Biochemist: Which surface does the binder cover? The target is a putative DNA-binding protein of the MmcQ/YjbR family, from Bacteroidota.

Target: MNIEQLYEYCLNKKAVTEHFPFDDNVLVFKVLGKMFLLTGLDTWEKGEAAINLKCDPDYALELRETYESVEPGYHMSKKHWNTVRVYKGEISPKLLSELIDHSYDLVVKSLPKKIRASL

Starting binder, a 67-residue minibinder: PVDEFLDEILRIFARMREVRRELREALRGGGGRRSRSRLRSLFIRYFILVHALRRAVRELRRALRRQ

The predicted pose of the binder on its target:
Amino acid sequence: MNIEQLYEYCLNKKAVTEHFPFDDNVLVFKVLGKMFLLTGLDTWEKGEAAINLKCDPDYALELRETYESVEPGYHMSKKHWNTVRVYKGEISPKLLSELIDHSYDLVVKSLPKKIRASL
Amino acid sequence: PVDEFLDEILRIFARMREVRRELREALRGGGGRRSRSRLRSLFIRYFILVHALRRAVRELRRALRRQ
């Protein structure tokens, strides 16, 4: 999966927008104003692509044990976020898509019922 | 919220200006090394910045109407 494919995959989900809330390099995808994916554009440009995804804490521990490419989140809550090193090629495109969906779904479920109903 | 959207817009504008400068230099190719990979990366970043800018401007306009 390249940056163009990631961008399209995320924006095809309902109510997703792209943002630069911290600096001019970290691309953030939000669903109804809440972040579900962060990635430094420079990491893709230098062949060291990495993304940050929200994850169920128990599942996050399982993923970190199973995959070298999955680490506790950098600058994010380590309990709830993973960093996935996409460039290593260990994580298949199918699994990566499933992890993106998992993050999106967790964030949607955390939204107030009133806001979530607008989906 | 208005201040946050404006800060984001100004940040995106500044980065777009830098990317445009780099694109112009790469396209001129005079004496320097050029790479399709570098041009592609600059174009992709510019494309993403344009879309993020349009979204941020839309949000700023909405925020101003609520004032």

Structural biologist: Its two helices cover a patch with the target's Tyr7, Phe20 and Leu41, bordered by acidic side chains. Structures and outcomes alike are computed, with each effect judged from a predicted interface rather than measured. Substituted residues are always the binder's, and the partners they touch are the target's.

Biochemist: Round one changes glutamate 8 to tyrosine, arginine 11 to lysine and histidine 51 to arginine. Glu8 and Arg11 hydrogen-bond to the backbone around Phe20, while His51 grazes Tyr7 and Glu18. Is that an upgrade?

Structural biologist: No, a large predicted downgrade, with no reliable placement. Losing those backbone bonds may be responsible.

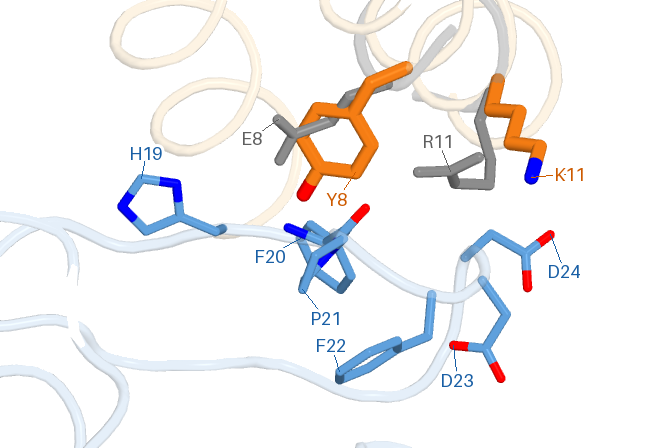
Glutamate 8 to tyrosine and arginine 11 to lysine, overlaid on the earlier pose near Phe20, with old side chains gray, new ones orange and target residues blue. Here and below, any dashes link polar atoms that lie close in one sampled model; some don't hold up in repeat predictions, and the text doesn't count them.

Biochemist: Next come arginine 24 to lysine, leucine 27 to glutamate and isoleucine 48 to phenylalanine. Only Ile48 makes steady contact, against Tyr7, Phe20 and Leu27. Is stronger binding likely?

Structural biologist: No, it is predicted to weaken greatly, and no convincing complex emerges. A ring may crowd that hydrophobic patch.

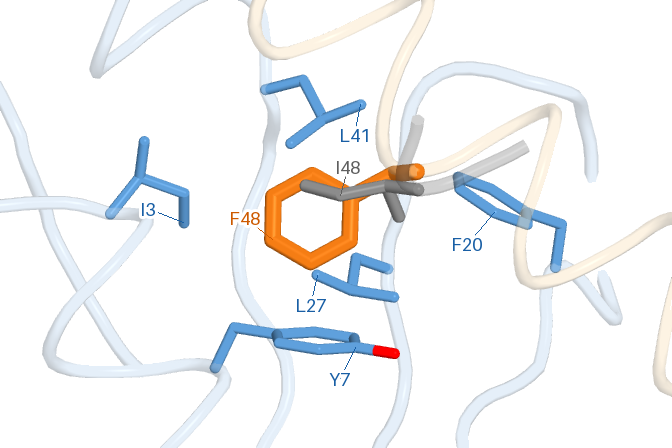
Isoleucine 48 to phenylalanine, near Tyr7, Phe20 and Leu27.

Biochemist: Take serine 41 to tyrosine, arginine 55 to isoleucine and glutamate 59 to aspartate. Ser41 brushes Glu45, Glu59 brushes His19, and Arg55 hydrogen-bonds to His19 and the Glu18 backbone. Is this a poorer binder?

Structural biologist: Yes, far poorer by prediction, with an uncertain position. Isoleucine cannot replace arginine's hydrogen bonds, which may matter.

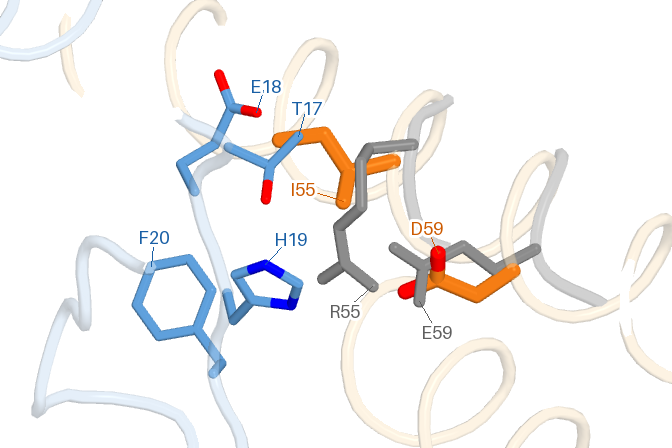
Arginine 55 to isoleucine and glutamate 59 to aspartate, overlaid on the earlier pose near Glu18 and His19.

Biochemist: What is your estimate for arginine 15 to tyrosine, arginine 45 to tyrosine and isoleucine 48 to valine? Arg15 rests on Asp24 and Ile48 on the hydrophobic patch. Arg45 pairs with Glu45 and hydrogen-bonds to Asn25 and the Asp24 backbone.

Structural biologist: Much weaker predicted binding, without a dependable pose. Losing Arg45's network and shrinking residue 48 could both contribute.

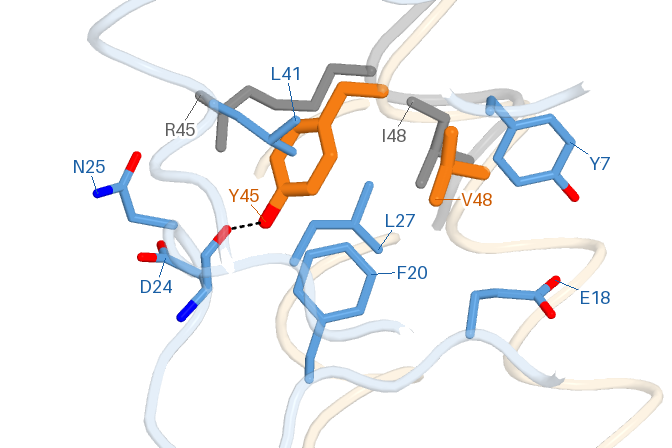
Arginine 45 to tyrosine and isoleucine 48 to valine, near Tyr7, Phe20 and Asn25.

Biochemist: Are arginine 11 to glutamate, phenylalanine 47 to tyrosine and glutamate 59 to aspartate bad news? Arg11 holds the loop from Phe20 to Asp24, Phe47 lies against Tyr7, and Glu59 skims His19.

Structural biologist: Yes, very bad for predicted binding, and the model cannot seat the binder confidently. Asp23 and Asp24 may repel the new Glu11.

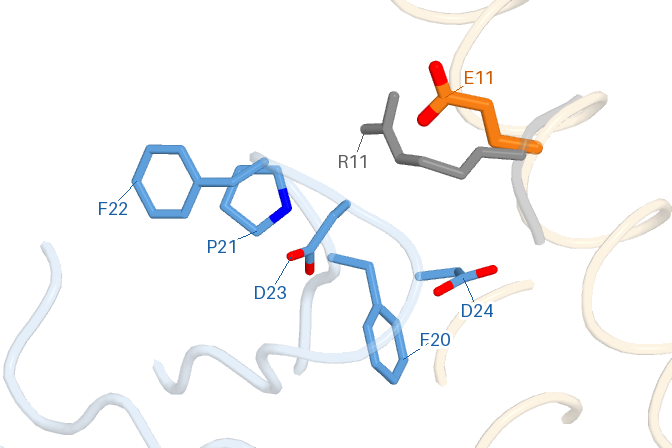
Arginine 11 to glutamate, overlaid on the earlier pose beside Asp23 and Asp24.

Biochemist: Consider isoleucine 12 to arginine, arginine 15 to lysine and glutamate 59 to proline. The originals meet Phe20, Asp24 and, faintly, His19, respectively. An upgrade?

Structural biologist: No, a steep predicted downgrade, with no trustworthy arrangement. Charge may suit Phe20 poorly, and proline could disrupt the binder's second helix.

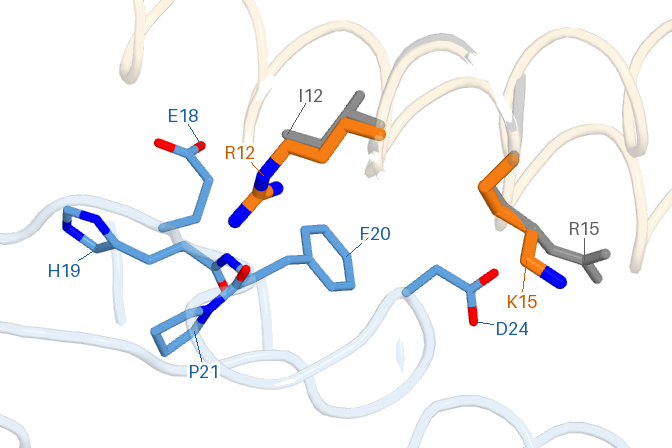
Isoleucine 12 to arginine and arginine 15 to lysine, overlaid on the earlier pose near Phe20 and Asp24.

Biochemist: Now phenylalanine 47 to arginine, leucine 49 to tyrosine and histidine 51 to arginine. Phe47 contacts Tyr7, Leu49 contacts Phe20, and His51 just reaches Tyr7 and Glu18. Likely to strengthen binding?

Structural biologist: Yes, by prediction, and all three carry forward into the working design. Arg47 forms a salt bridge with Glu4. Arg51 forms one with Glu18 and hydrogen-bonds to Tyr7. Tyr49 keeps the Phe20 contact and bonds to the Asp24 backbone. Matching the acidic border probably helps, though no substitution is isolated, and Arg51 also appears in round one's losing combination.

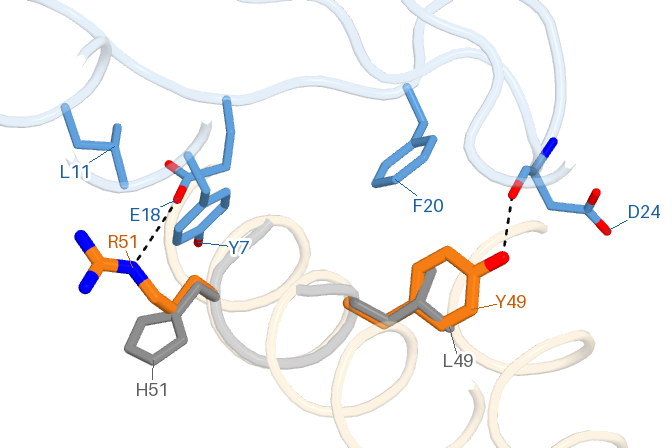
Histidine 51 to arginine and leucine 49 to tyrosine, near Tyr7, Glu18, Phe20 and Asp24.

Biochemist: Do arginine 15 to alanine, serine 41 to tyrosine and tyrosine 49 to lysine make a poorer binder? Arg15 now pairs with Asp24, Ser41 grazes Glu45, and Tyr49 spans Phe20 and Asp24.

Structural biologist: Yes, much poorer in the model. Tyr41 gains contact with Trp44 and Lys49 keeps the backbone bond, but the salt bridges to Asp24 and Glu4 disappear. Those losses and the missing ring at 49 may outweigh the gain.

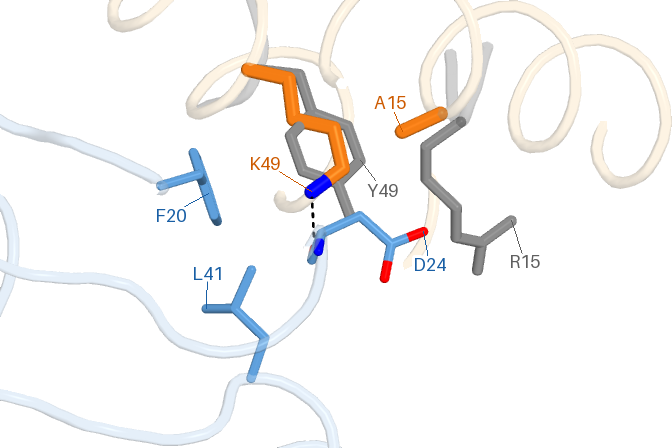
Tyrosine 49 to lysine and arginine 15 to alanine, near Phe20 and Asp24.

Biochemist: How would you rate glycine 31 to glutamate, serine 37 to lysine and isoleucine 48 to leucine? Only Ile48 has steady partners, namely Tyr7, Phe20 and Leu27.

Structural biologist: Binding weakens sharply, by this estimate. Leu48 trades Leu27 for Leu41, while the binder's Arg11 releases Asp23 and its Ile12 leaves Phe20. Residues 31 and 37 still have no stable partners, so the contacts leave the cause unclear.

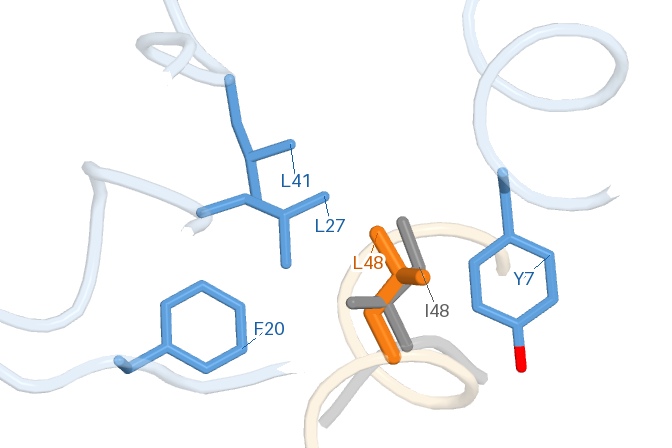
Isoleucine 48 to leucine, among Tyr7, Phe20, Leu27 and Leu41.

Biochemist: Are glutamate 8 to asparagine, arginine 45 to lysine and arginine 55 to lysine bad news? Glu8 holds Phe20, Arg45 links Asp24, Asn25 and Glu45, and Arg55 lies along Thr17 to His19.

Structural biologist: Yes, predicted binding falls steeply. The binder shifts, Asn8 and Lys55 lose steady contact, and Lys45 gives up Asn25 and Glu45. Charge alone seems insufficient, perhaps because arginine's broad tip can bond to several partners at once.

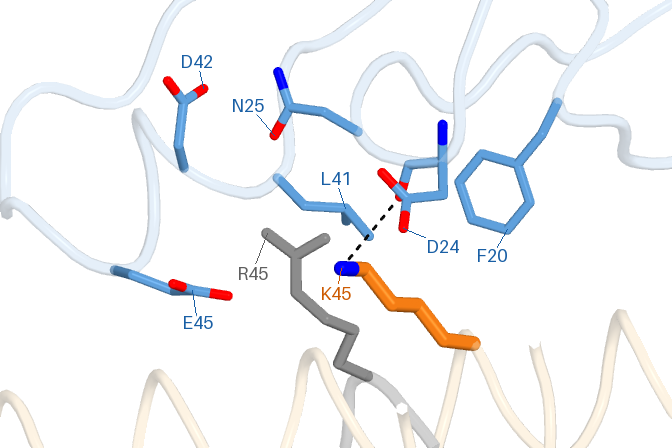
Arginine 45 to lysine, near Asp24, Asn25 and Glu45.

Biochemist: Are isoleucine 44 to leucine, arginine 47 to phenylalanine and isoleucine 48 to phenylalanine an upgrade? Ile44 touches Ile3 and Glu4, Arg47 pairs with Glu4, and Ile48 sits on the hydrophobic patch.

Structural biologist: No, a major predicted downgrade, with no credible docking. A salt bridge is removed, and Phe48 may again be too bulky.

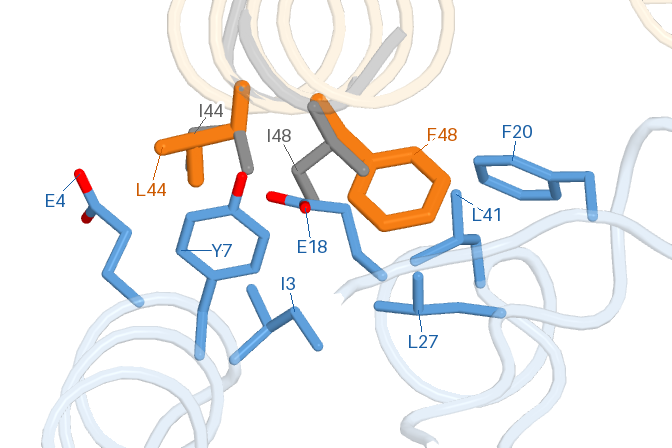
Isoleucine 48 to phenylalanine and isoleucine 44 to leucine, overlaid on the earlier pose near Ile3, Tyr7 and Phe20.

Biochemist: Might isoleucine 44 to leucine, arginine 45 to tyrosine and arginine 51 to glutamate strengthen binding? Ile44 meets Ile3 and Glu4, and the arginines pair with Glu45 and Glu18, respectively.

Structural biologist: No, the model expects weaker binding, though the drop is less severe. Leu44 keeps its partners, but Tyr45 and Glu51 make neither hydrogen bonds nor salt bridges. Glu51 also sets negative charge against Glu18, which is probably unfavorable.

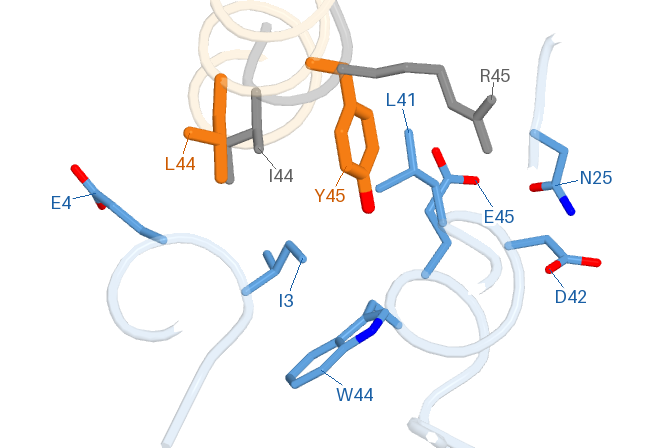
Arginine 45 to tyrosine and isoleucine 44 to leucine, near Ile3, Glu4, Leu41 and Glu45.

Biochemist: Take arginine 15 to phenylalanine, methionine 16 to isoleucine and glutamate 59 to arginine. Arg15 pairs with Asp24, Met16 has no lasting partner, and Glu59 skims His19. A poorer binder?

Structural biologist: No, a better one by prediction, and all three join the working design. Phe15 lies against Phe20, Asp23 and Asp24, Arg59 reaches Thr17, and Ile16 stays off the interface. The binder's Glu8 switches from Phe20 to His19. Broader packing may repay the lost salt bridge, although the credit cannot be divided.

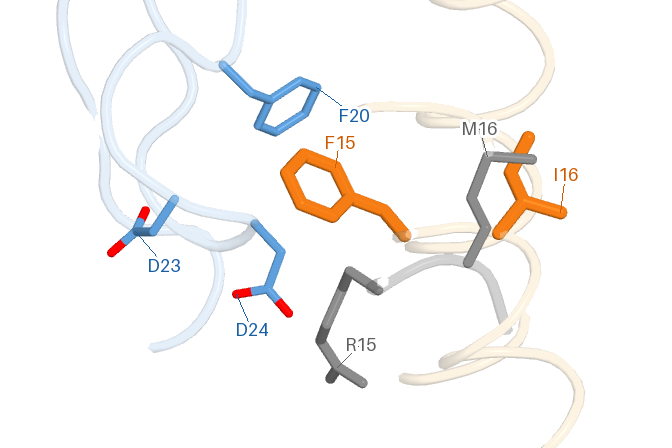
Arginine 15 to phenylalanine and methionine 16 to isoleucine, with Phe20, Asp23 and Asp24.

Biochemist: What do you expect from glutamate 18 to lysine, serine 41 to alanine and isoleucine 48 to leucine? The binder's Glu18 has no steady contact, Ser41 touches Glu45, and Ile48 meets Tyr7 and Phe20.

Structural biologist: Binding is roughly preserved, by this estimate, so the working design stays. Lys18 pairs with Asp24, Ala41 still touches Glu45, and Leu48 trades Phe20 for Leu41. Gains and losses may cancel. Leucine is tolerated here, so it may not explain round nine's drop.

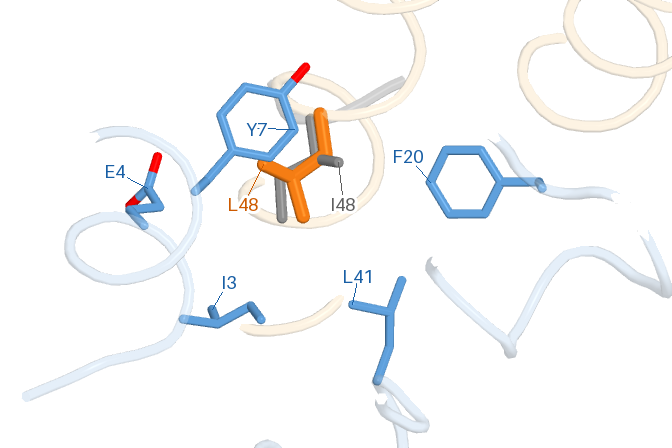
Isoleucine 48 to leucine, near Tyr7, Phe20 and Leu41.

Biochemist: Are serine 41 to glycine, arginine 47 to lysine and tyrosine 49 to lysine bad news? Ser41 touches Glu45, Arg47 pairs with Glu4, and Tyr49 contacts Phe20, Leu41 and the Asp24 backbone.

Structural biologist: Yes, the predicted loss is large. Lys47 keeps the salt bridge and Lys49 the backbone bond, so the contacts explain little. Lys49 does lose Leu41, and Gly41, now hardly touching Glu45, may loosen its helix.

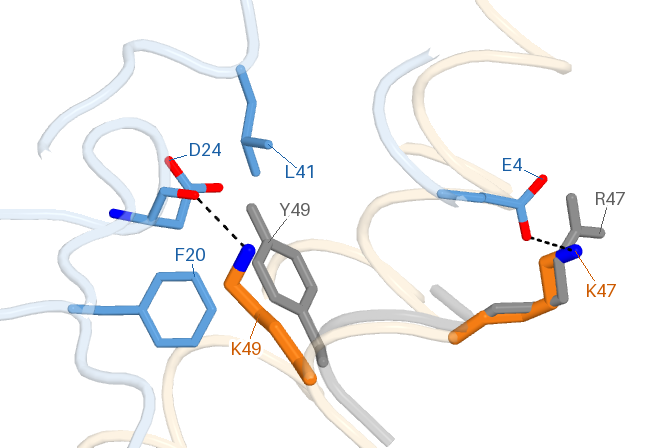
Tyrosine 49 to lysine and arginine 47 to lysine, near Glu4, Phe20 and Leu41.

Biochemist: Are glutamate 8 to alanine, arginine 45 to glutamine and arginine 55 to glutamine an upgrade? Glu8 bonds to His19, Arg45 holds Asp24, Asn25 and Glu45, and Arg55 now binds Glu18 and the Val16 backbone.

Structural biologist: No, a severe predicted downgrade, leaving the placement unresolved. Neutral glutamines cannot form either salt bridge, a plausible cause.

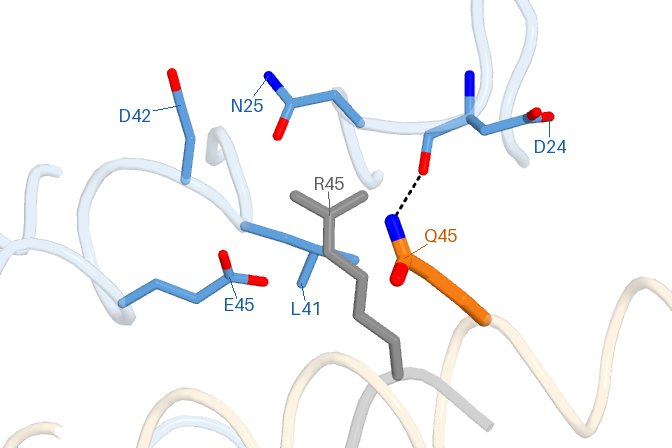
Arginine 45 to glutamine, near Asp24, Asn25 and Glu45.

Biochemist: Which design is best overall?

Structural biologist: The one from round thirteen. It has a confidently modelled interface and is predicted to bind better than the start.

Final binder: PVDEFLDEILRIFAFIREVRRELREALRGGGGRRSRSRLRSLFIRYRIYVRALRRAVRRLRRALRRQ

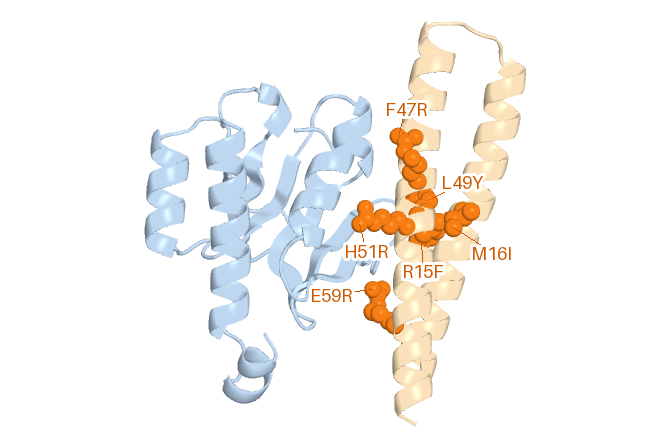
The final complex, with the target pale blue, the binder pale orange and side chains that differ from the start as orange spheres.

Biochemist: What does this target want from a binder?

Structural biologist: The predictions favor a hydrophobic center bordered by arginines. In the center, the binder's Phe15, Ile48 and Tyr49 cover the target's Phe20, with Ile48 also on Tyr7 and Tyr49 on Leu41. Around them, the binder's Arg45, Arg47, Arg51 and Arg55 pair with the target's Glu45, Glu4, Glu8 and Glu18, respectively. The binder's Glu8 adds a hydrogen bond to His19.

The predictions disfavor replacing Arg45 or Arg55, even with lysine, and placing phenylalanine at 48, lysine at 49 or acids opposite the acidic border. Because every round combines substitutions, each single-position preference remains an inference.